# Reshaping a minibinder for a tRNA ligase B5 domain

The target is the B5 domain of the phenylalanine–tRNA ligase beta subunit from Cupriavidus pinatubonensis.

Target sequence: PQRRPVSLRLARAERVLGIELSSAVVADVFQRLQLPFTRSQGADGEVFEVTPPSYRFDIEIEEDLIEEVARIYGFERIAA

Starting binder: PSEKERERIKELIEEAKEVKKKGKENPDAFEEKLDELHEKVKKNIEDKEVLAVLSRIMKRAKETFRAIGDKEKKKALIEDRVGAIIFILMGLL

Folding the sequences together gives this model.
């Protein structure tokens, strides 16, 4: 069965993580994780529509994508 | 955030760092320590959006931890997931 896309709102990710995030930074995270996505402009700013591969059954809701951004982006900042 | 809120958040960050350190030393205690941290997070974090993300991370970290048989992979998981928790907590400051 095909996976449904999961939306990530850039503004919500910024609010939850307490940081400014560019579209390019978030796109880089999803590219590095091999998560197919598209981008569009919603009412409250940019929205990423991510289609998780079938083996990423752990990605189901927006909060899961926020975690992925935190893991990848935060790893380099905390480890430094 | 208020001075009292900042101090509560700083305390949570230090506890999360301790969970990471102790879990890397002895992964067997990870789930218990993470549950203790989760209860304190629920008690001290008022931002429901941040709380929802932290709770989800902790739930999935425990599920993945249980599925891993290799001790070195368990230690890597702890580093990765508790690091994300610390990062998110720091964003509240």
């Amino acid at each position: 069965p095909q996976r449904r896309p999961v939306s990530l709102r850039l503004a919500r990710a910024e609010r939850v993580l307490g940081i400014e995030l560019s579209s390019a930074v978030v796109a880089d995270v999803f590219q590095r994780l091999q998560l197919p996505f598209t981008r569009s402009q919603g009412a409250d700013g940019e929205v990423f529509e991510v289609t998780p591969p079938s083996y990423r059954f752990d990605i189901e809701i927006e909060e899961d994508l926020i975690e992925e951004v935190a893991r990848i982006y935060g790893f380099e900042r905390i480890a430094a | 955030p208020s001075e009292k809120e900042r101090e509560r958040i700083k305390e949570l960050i230090e506890e999360a760092k301790e969970v990471k350190k102790k879990g890397k030393e002895n992964p067997d205690a990870f789930e218990e320590k993470l549950d203790e941290l989760h209860e304190k997070v629920k008690k001290n974090i008022e931002d429901k959006e941040v709380l929802a993300v932290l709770s989800r991370i902790m739930k999935r970290a425990k599920e993945t931890f249980r599925a891993i048989g290799d001790k070195e992979k368990k230690k890597a998981l702890i580093e990765d997931r508790v690091g994300a928790i610390i990062f998110i907590l720091m964003g509240l400051l």

All structures here are computed, so every effect on binding is a prediction rather than a measurement.

## 1. F87Y

The binder's F87, on helix 4, rests against target residues I19, A70, Y73, G74 and I78. Does F87Y do anything to binding? Yes, it sharply weakens predicted binding relative to the starting design, our baseline. The mutant has no reliable bound pose, perhaps because this greasy patch accommodates the added hydroxyl poorly.

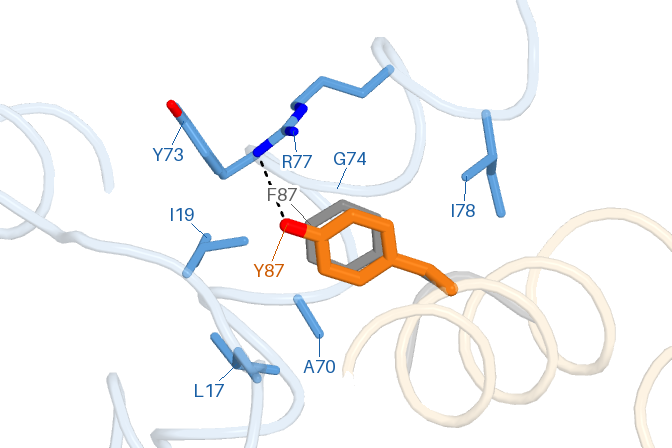
F87Y near target I19, A70, Y73 and I78, with the old side chain gray, the new one orange and target residues blue. Dashes in these pictures mark polar contacts in a single prediction; some don't hold up in repeat predictions, and the text doesn't count them.

## 2. R81Y

On helix 4, binder R81 forms a salt bridge with target E67, close to the target's positively charged R71. Would R81Y be a step backward? Yes, predicted binding worsens greatly. No convincing complex emerges, which may reflect the loss of the charge pair.

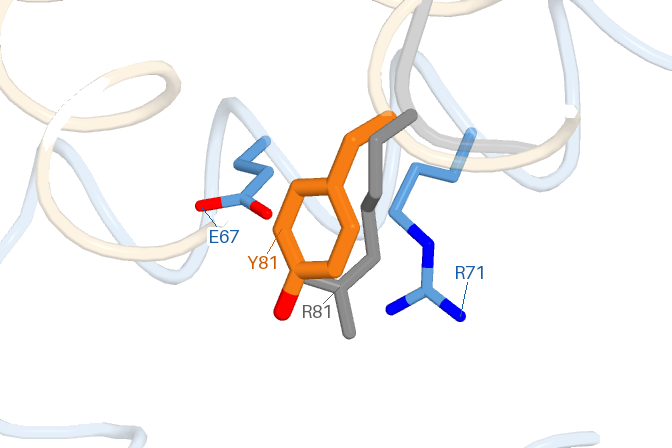
R81Y beside target E67 and R71.

## 3. R60Y

Binder R60, on helix 3, pairs with target D64 and lies against target D58, hydrogen bonding to its backbone. Does R60Y make a weaker binder? Not weaker, just about equivalent in the model, so the baseline stays. The ring leans on target F57 and D58, while binder E49 gains a salt bridge to target R15. These gains may offset the lost polar contacts.

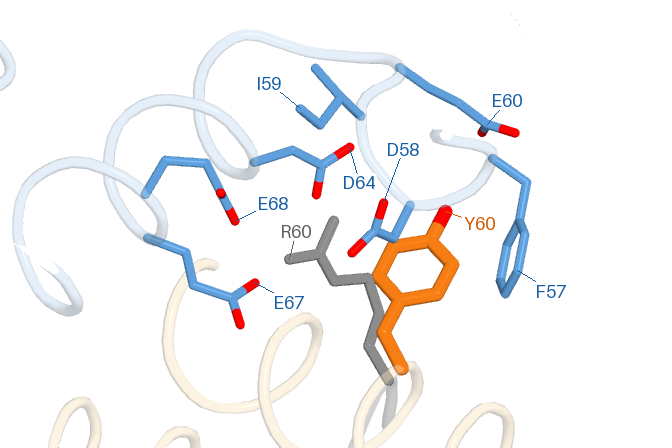
R60Y near target F57, D58 and D64.

## 4. R81K+L92Q

Binder R81 pairs with target E67, while L92, farther along helix 4, has no steady partner. Does R81K+L92Q change binding at all? Yes, it is predicted to strengthen it, and this mutant becomes the baseline.

K81 keeps the salt bridge without the close approach to target R71, and Q92 hydrogen bonds to the backbone of target V16. Less repulsion or the new bond could be responsible, but the edits' effects cannot be separated.

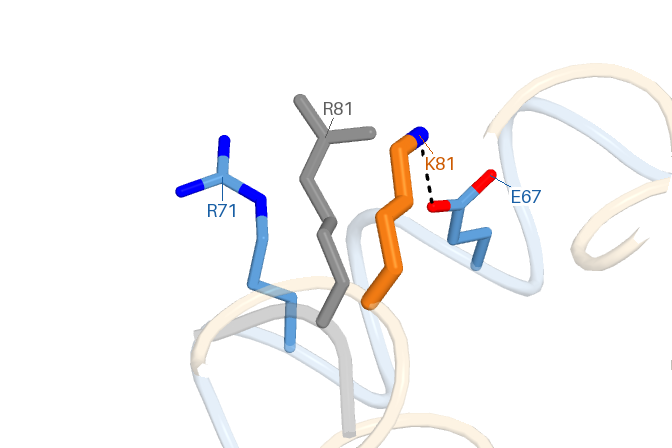
R81K beside target E67 and R71.

## 5. I88R

The binder's I88, on helix 4, nestles against target L17 and A70. Would I88R set the design back? Yes, modeled binding is far worse, and the binder's placement becomes uncertain. Burying a long, charged side chain against nonpolar residues is probably too costly.

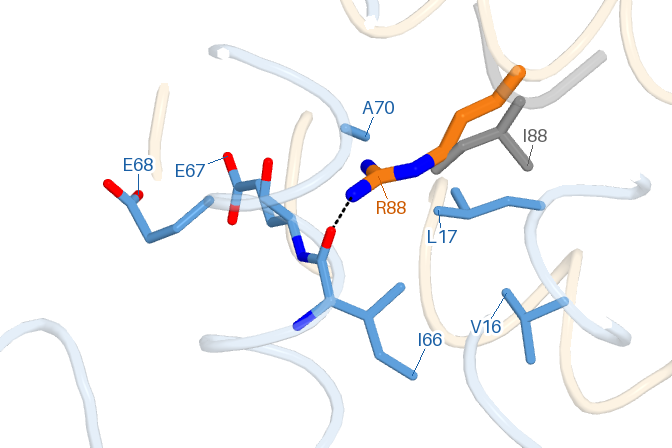
I88R near target L17, I66 and A70.

## 6. Q92W

Binder Q92 hydrogen bonds to the backbone of target V16. Is the binder weaker with Q92W? Yes, it is predicted to be weaker. Tryptophan keeps that bond and adds packing against target V16 and G18, so the contacts alone do not explain the loss.

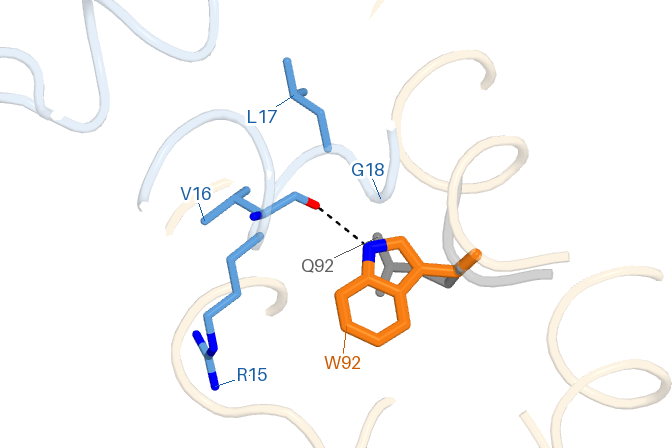
Q92W beside target V16, L17 and G18.

## 7. V53N+R56K

On helix 3, binder V53 touches target V16, E63 and I66. Binder R56 forms salt bridges with target E60 and D64 and lies along I61 and E63. Does V53N+R56K affect binding? Yes, predicted binding falls steeply, and no dependable pose remains. Asparagine may be too polar for valine's niche, or lysine may span the two acids less well than arginine. Either edit, or both, could be responsible.

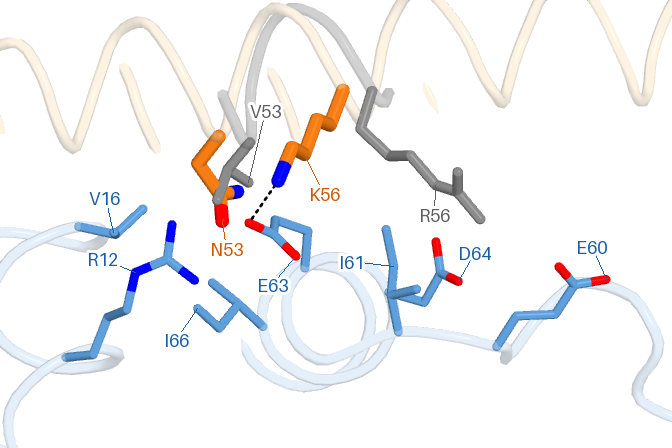
V53N+R56K near target V16, E60, D64 and I66.

## 8. G91T

Binder G91, on helix 4, only grazes target L17 and G18. Would G91T be a step backward? Yes, a large one in the model. Threonine hydrogen bonds to the backbone of target L17, but binder F87 loses contact with target I19. The new bond may come at the expense of nearby packing.

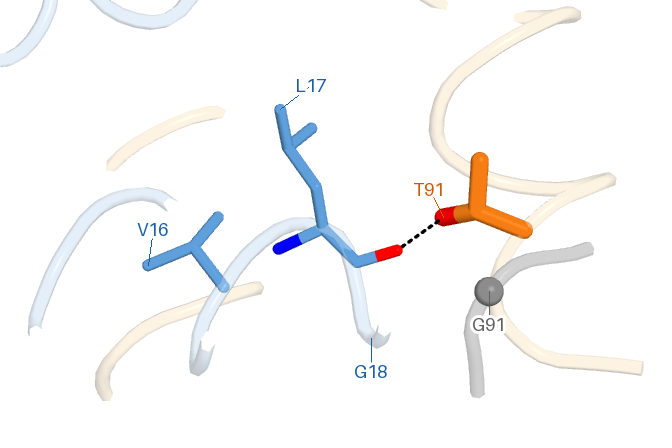
G91T beside target V16, L17 and G18.

## 9. D47Y+G91S

D47, in a binder loop, forms a salt bridge with target R15, and binder G91 still skims target L17 and G18. Does D47Y+G91S make a weaker binder? Yes, a much weaker one is predicted.

Y47 hardly reaches target R15, which pairs with binder E49 instead. Like threonine, S91 bonds to the backbone of target L17 while binder F87 loses target I19. The repeated pattern casts suspicion on small polar residues here, though D47Y may contribute too.

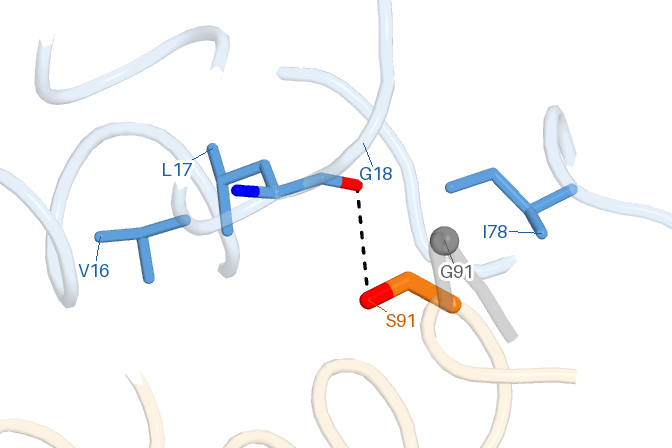
G91S near target L17, G18 and I78.

## 10. A84T

In the current baseline, binder A84 on helix 4 just brushes target E67. Does A84T do anything to binding? Yes, it strengthens predicted binding, and the edit joins the baseline. Threonine settles against target A70 and R71, and binder E49 gains a salt bridge to target R15. The somewhat larger side chain likely fills space that alanine leaves open.

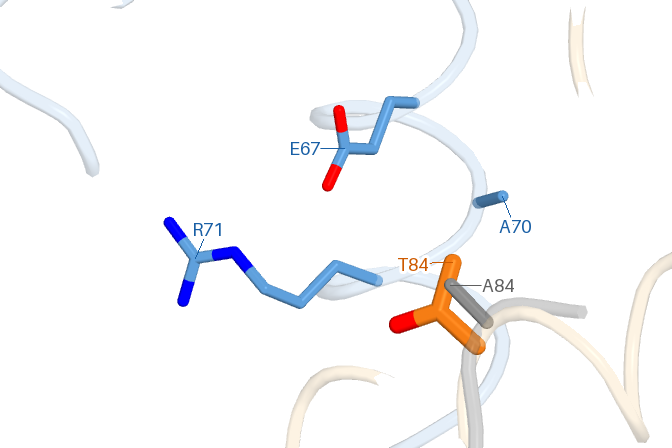
A84T beside target E67, A70 and R71.

## 11. Q92F

Binder Q92 still bonds to the backbone of target V16. Would Q92F lose ground? Yes, computed binding worsens greatly. Phenylalanine touches target V16, L17 and G18, but the hydrogen bond disappears. That may be why it costs more than tryptophan, which keeps the bond, although the two face different baselines.

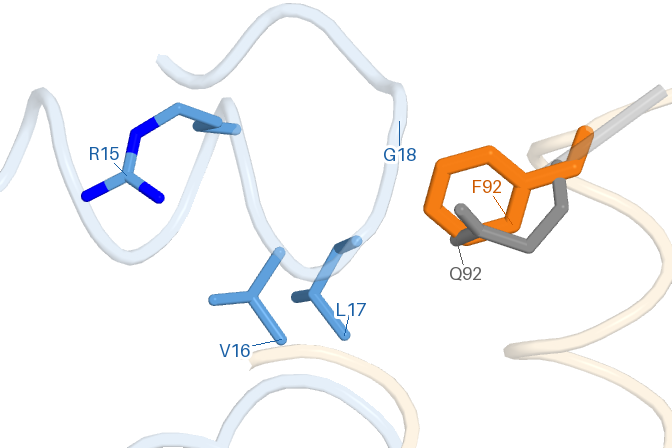
Q92F beside target V16, L17 and G18.

## 12. F87E

Binder F87 now covers target I19, A70, Y73 and G74. Does F87E leave the binder weaker? Yes, weaker in the model. Glutamate trades that packing for a salt bridge with target R77. Among other shifts, binder E49 loses its bridge to target R15, and binder V50 loses target V16. The new charge pair seems a poor substitute for a nonpolar ring.

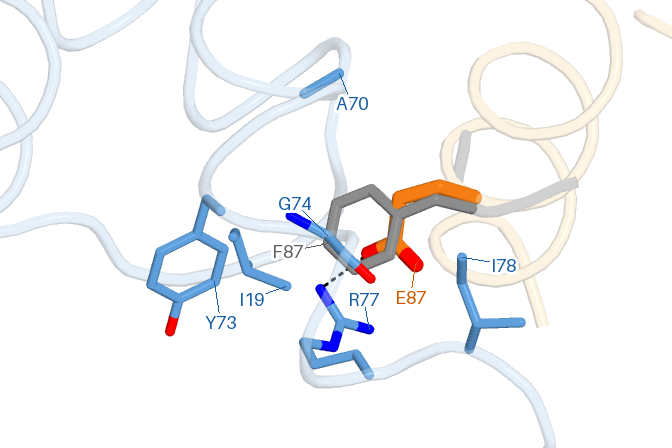
F87E near target I19, Y73 and R77.

## 13. G91W

Binder G91 makes only glancing contact with target L17 and G18. Does G91W make any difference? Yes, predicted binding strengthens, and this mutant becomes the baseline.

Tryptophan spreads across target L17, I19, A70, Y73 and G74. Binder F87 gains target F75, and binder Q92 adds a bond to the backbone of target L17. Broad hydrophobic packing, which threonine and serine cannot supply, probably outweighs the contacts lost elsewhere, including binder R60's bond to target D58.

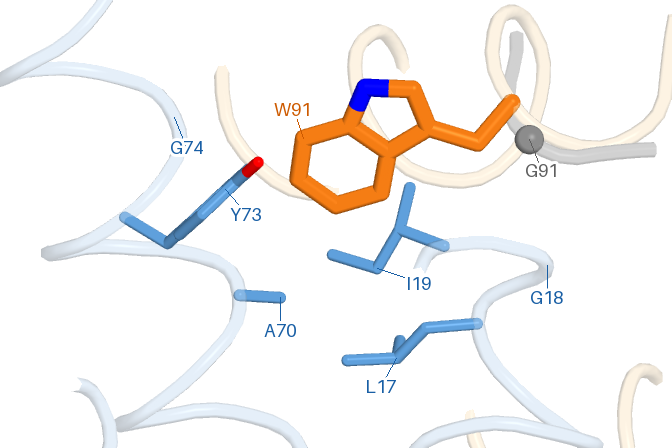
G91W among target L17, I19, A70, Y73 and G74.

## 14. E79W

Binder E79, on helix 4, scarcely meets target F75. Would E79W be a step backward? No, the prediction is more like standing still, and the baseline is unchanged. Tryptophan rests on target F75, and binder R60 regains its bond to the backbone of target D58, but these additions appear to bring little net benefit.

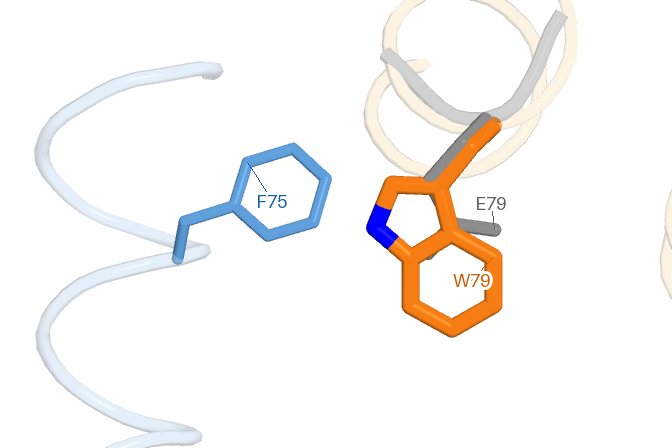
E79W beside target F75.

## 15. I57L+K81Y

Binder I57, on helix 3, presses against target E67, the salt bridge partner of binder K81. Does I57L+K81Y make a weaker binder? Yes, far weaker by prediction, with no trustworthy pose. Tyrosine at 81 has already fared badly alone, so losing the positive charge is a plausible cause. Leucine's own effect is unknown.

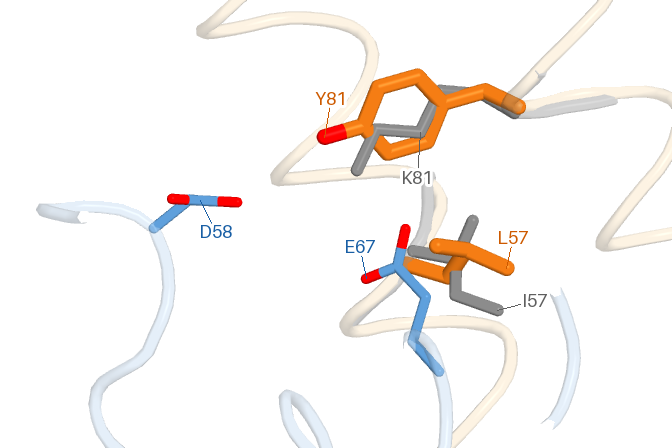
I57L+K81Y, laid onto the earlier design's pose, near target D58 and E67.

## 16. R60F

Binder R60 now forms a salt bridge with target E60. Does R60F alter binding at all? Not really, it is predicted to be about neutral, and the baseline keeps arginine. Phenylalanine lies against target F57 and D58, while binder V53 loses target V16. As with tyrosine, ring packing seems to stand in for the charge pair.

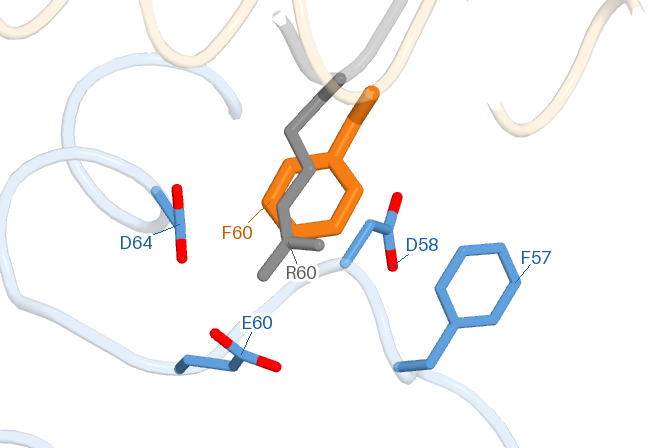
R60F near target F57, D58 and E60.

## 17. E49D

Binder E49, on helix 3, forms salt bridges with target R12 and R15. Would E49D be a setback? Yes, predicted binding worsens. Both bridges survive, so the contacts offer no clear explanation, though the shorter aspartate may reach them less comfortably.

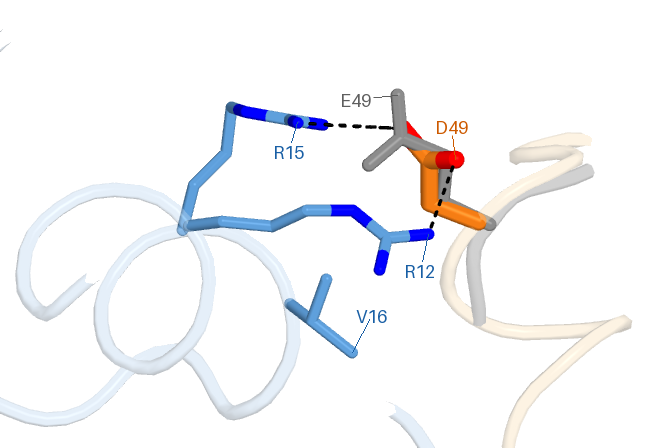
E49D near target R12, R15 and V16.

## What this target wants

The best design carries R81K+A84T+G91W+L92Q. It has a confidently modeled interface and is predicted to bind far better than the start.

Final binder: PSEKERERIKELIEEAKEVKKKGKENPDAFEEKLDELHEKVKKNIEDKEVLAVLSRIMKRAKETFRAIGDKEKKKALIEDKVGTIIFILMWQL

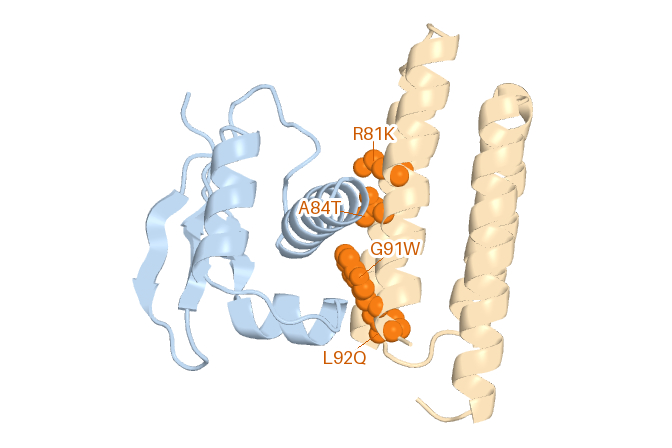
The final complex, with the target pale blue, the binder pale orange and side chains that differ from the start as orange spheres.

The predictions favor a hydrophobic face on binder helix 4, where F87, I88 and W91 cover the target patch around L17, I19, A70 and G74. Beside it, the binder does best with threonine at 84, lysine at 81 facing target E67, and glutamine at 92 bonding to the target backbone.

On helix 3, the favored binder keeps V50 and V53 against target V16, and I57 against target E67. Its E49 pairs with target R12 and R15, and its R56 with target E60 and D64. Binder position 60 accepts arginine, tyrosine or phenylalanine, and 79 tolerates tryptophan.

The predictions argue against giving the binder a hydroxyl or an acid at 87, arginine at 88, tyrosine at 81, small polar residues at 91, aromatic rings at 92, a shorter acid at 49, or the V53N+R56K pair.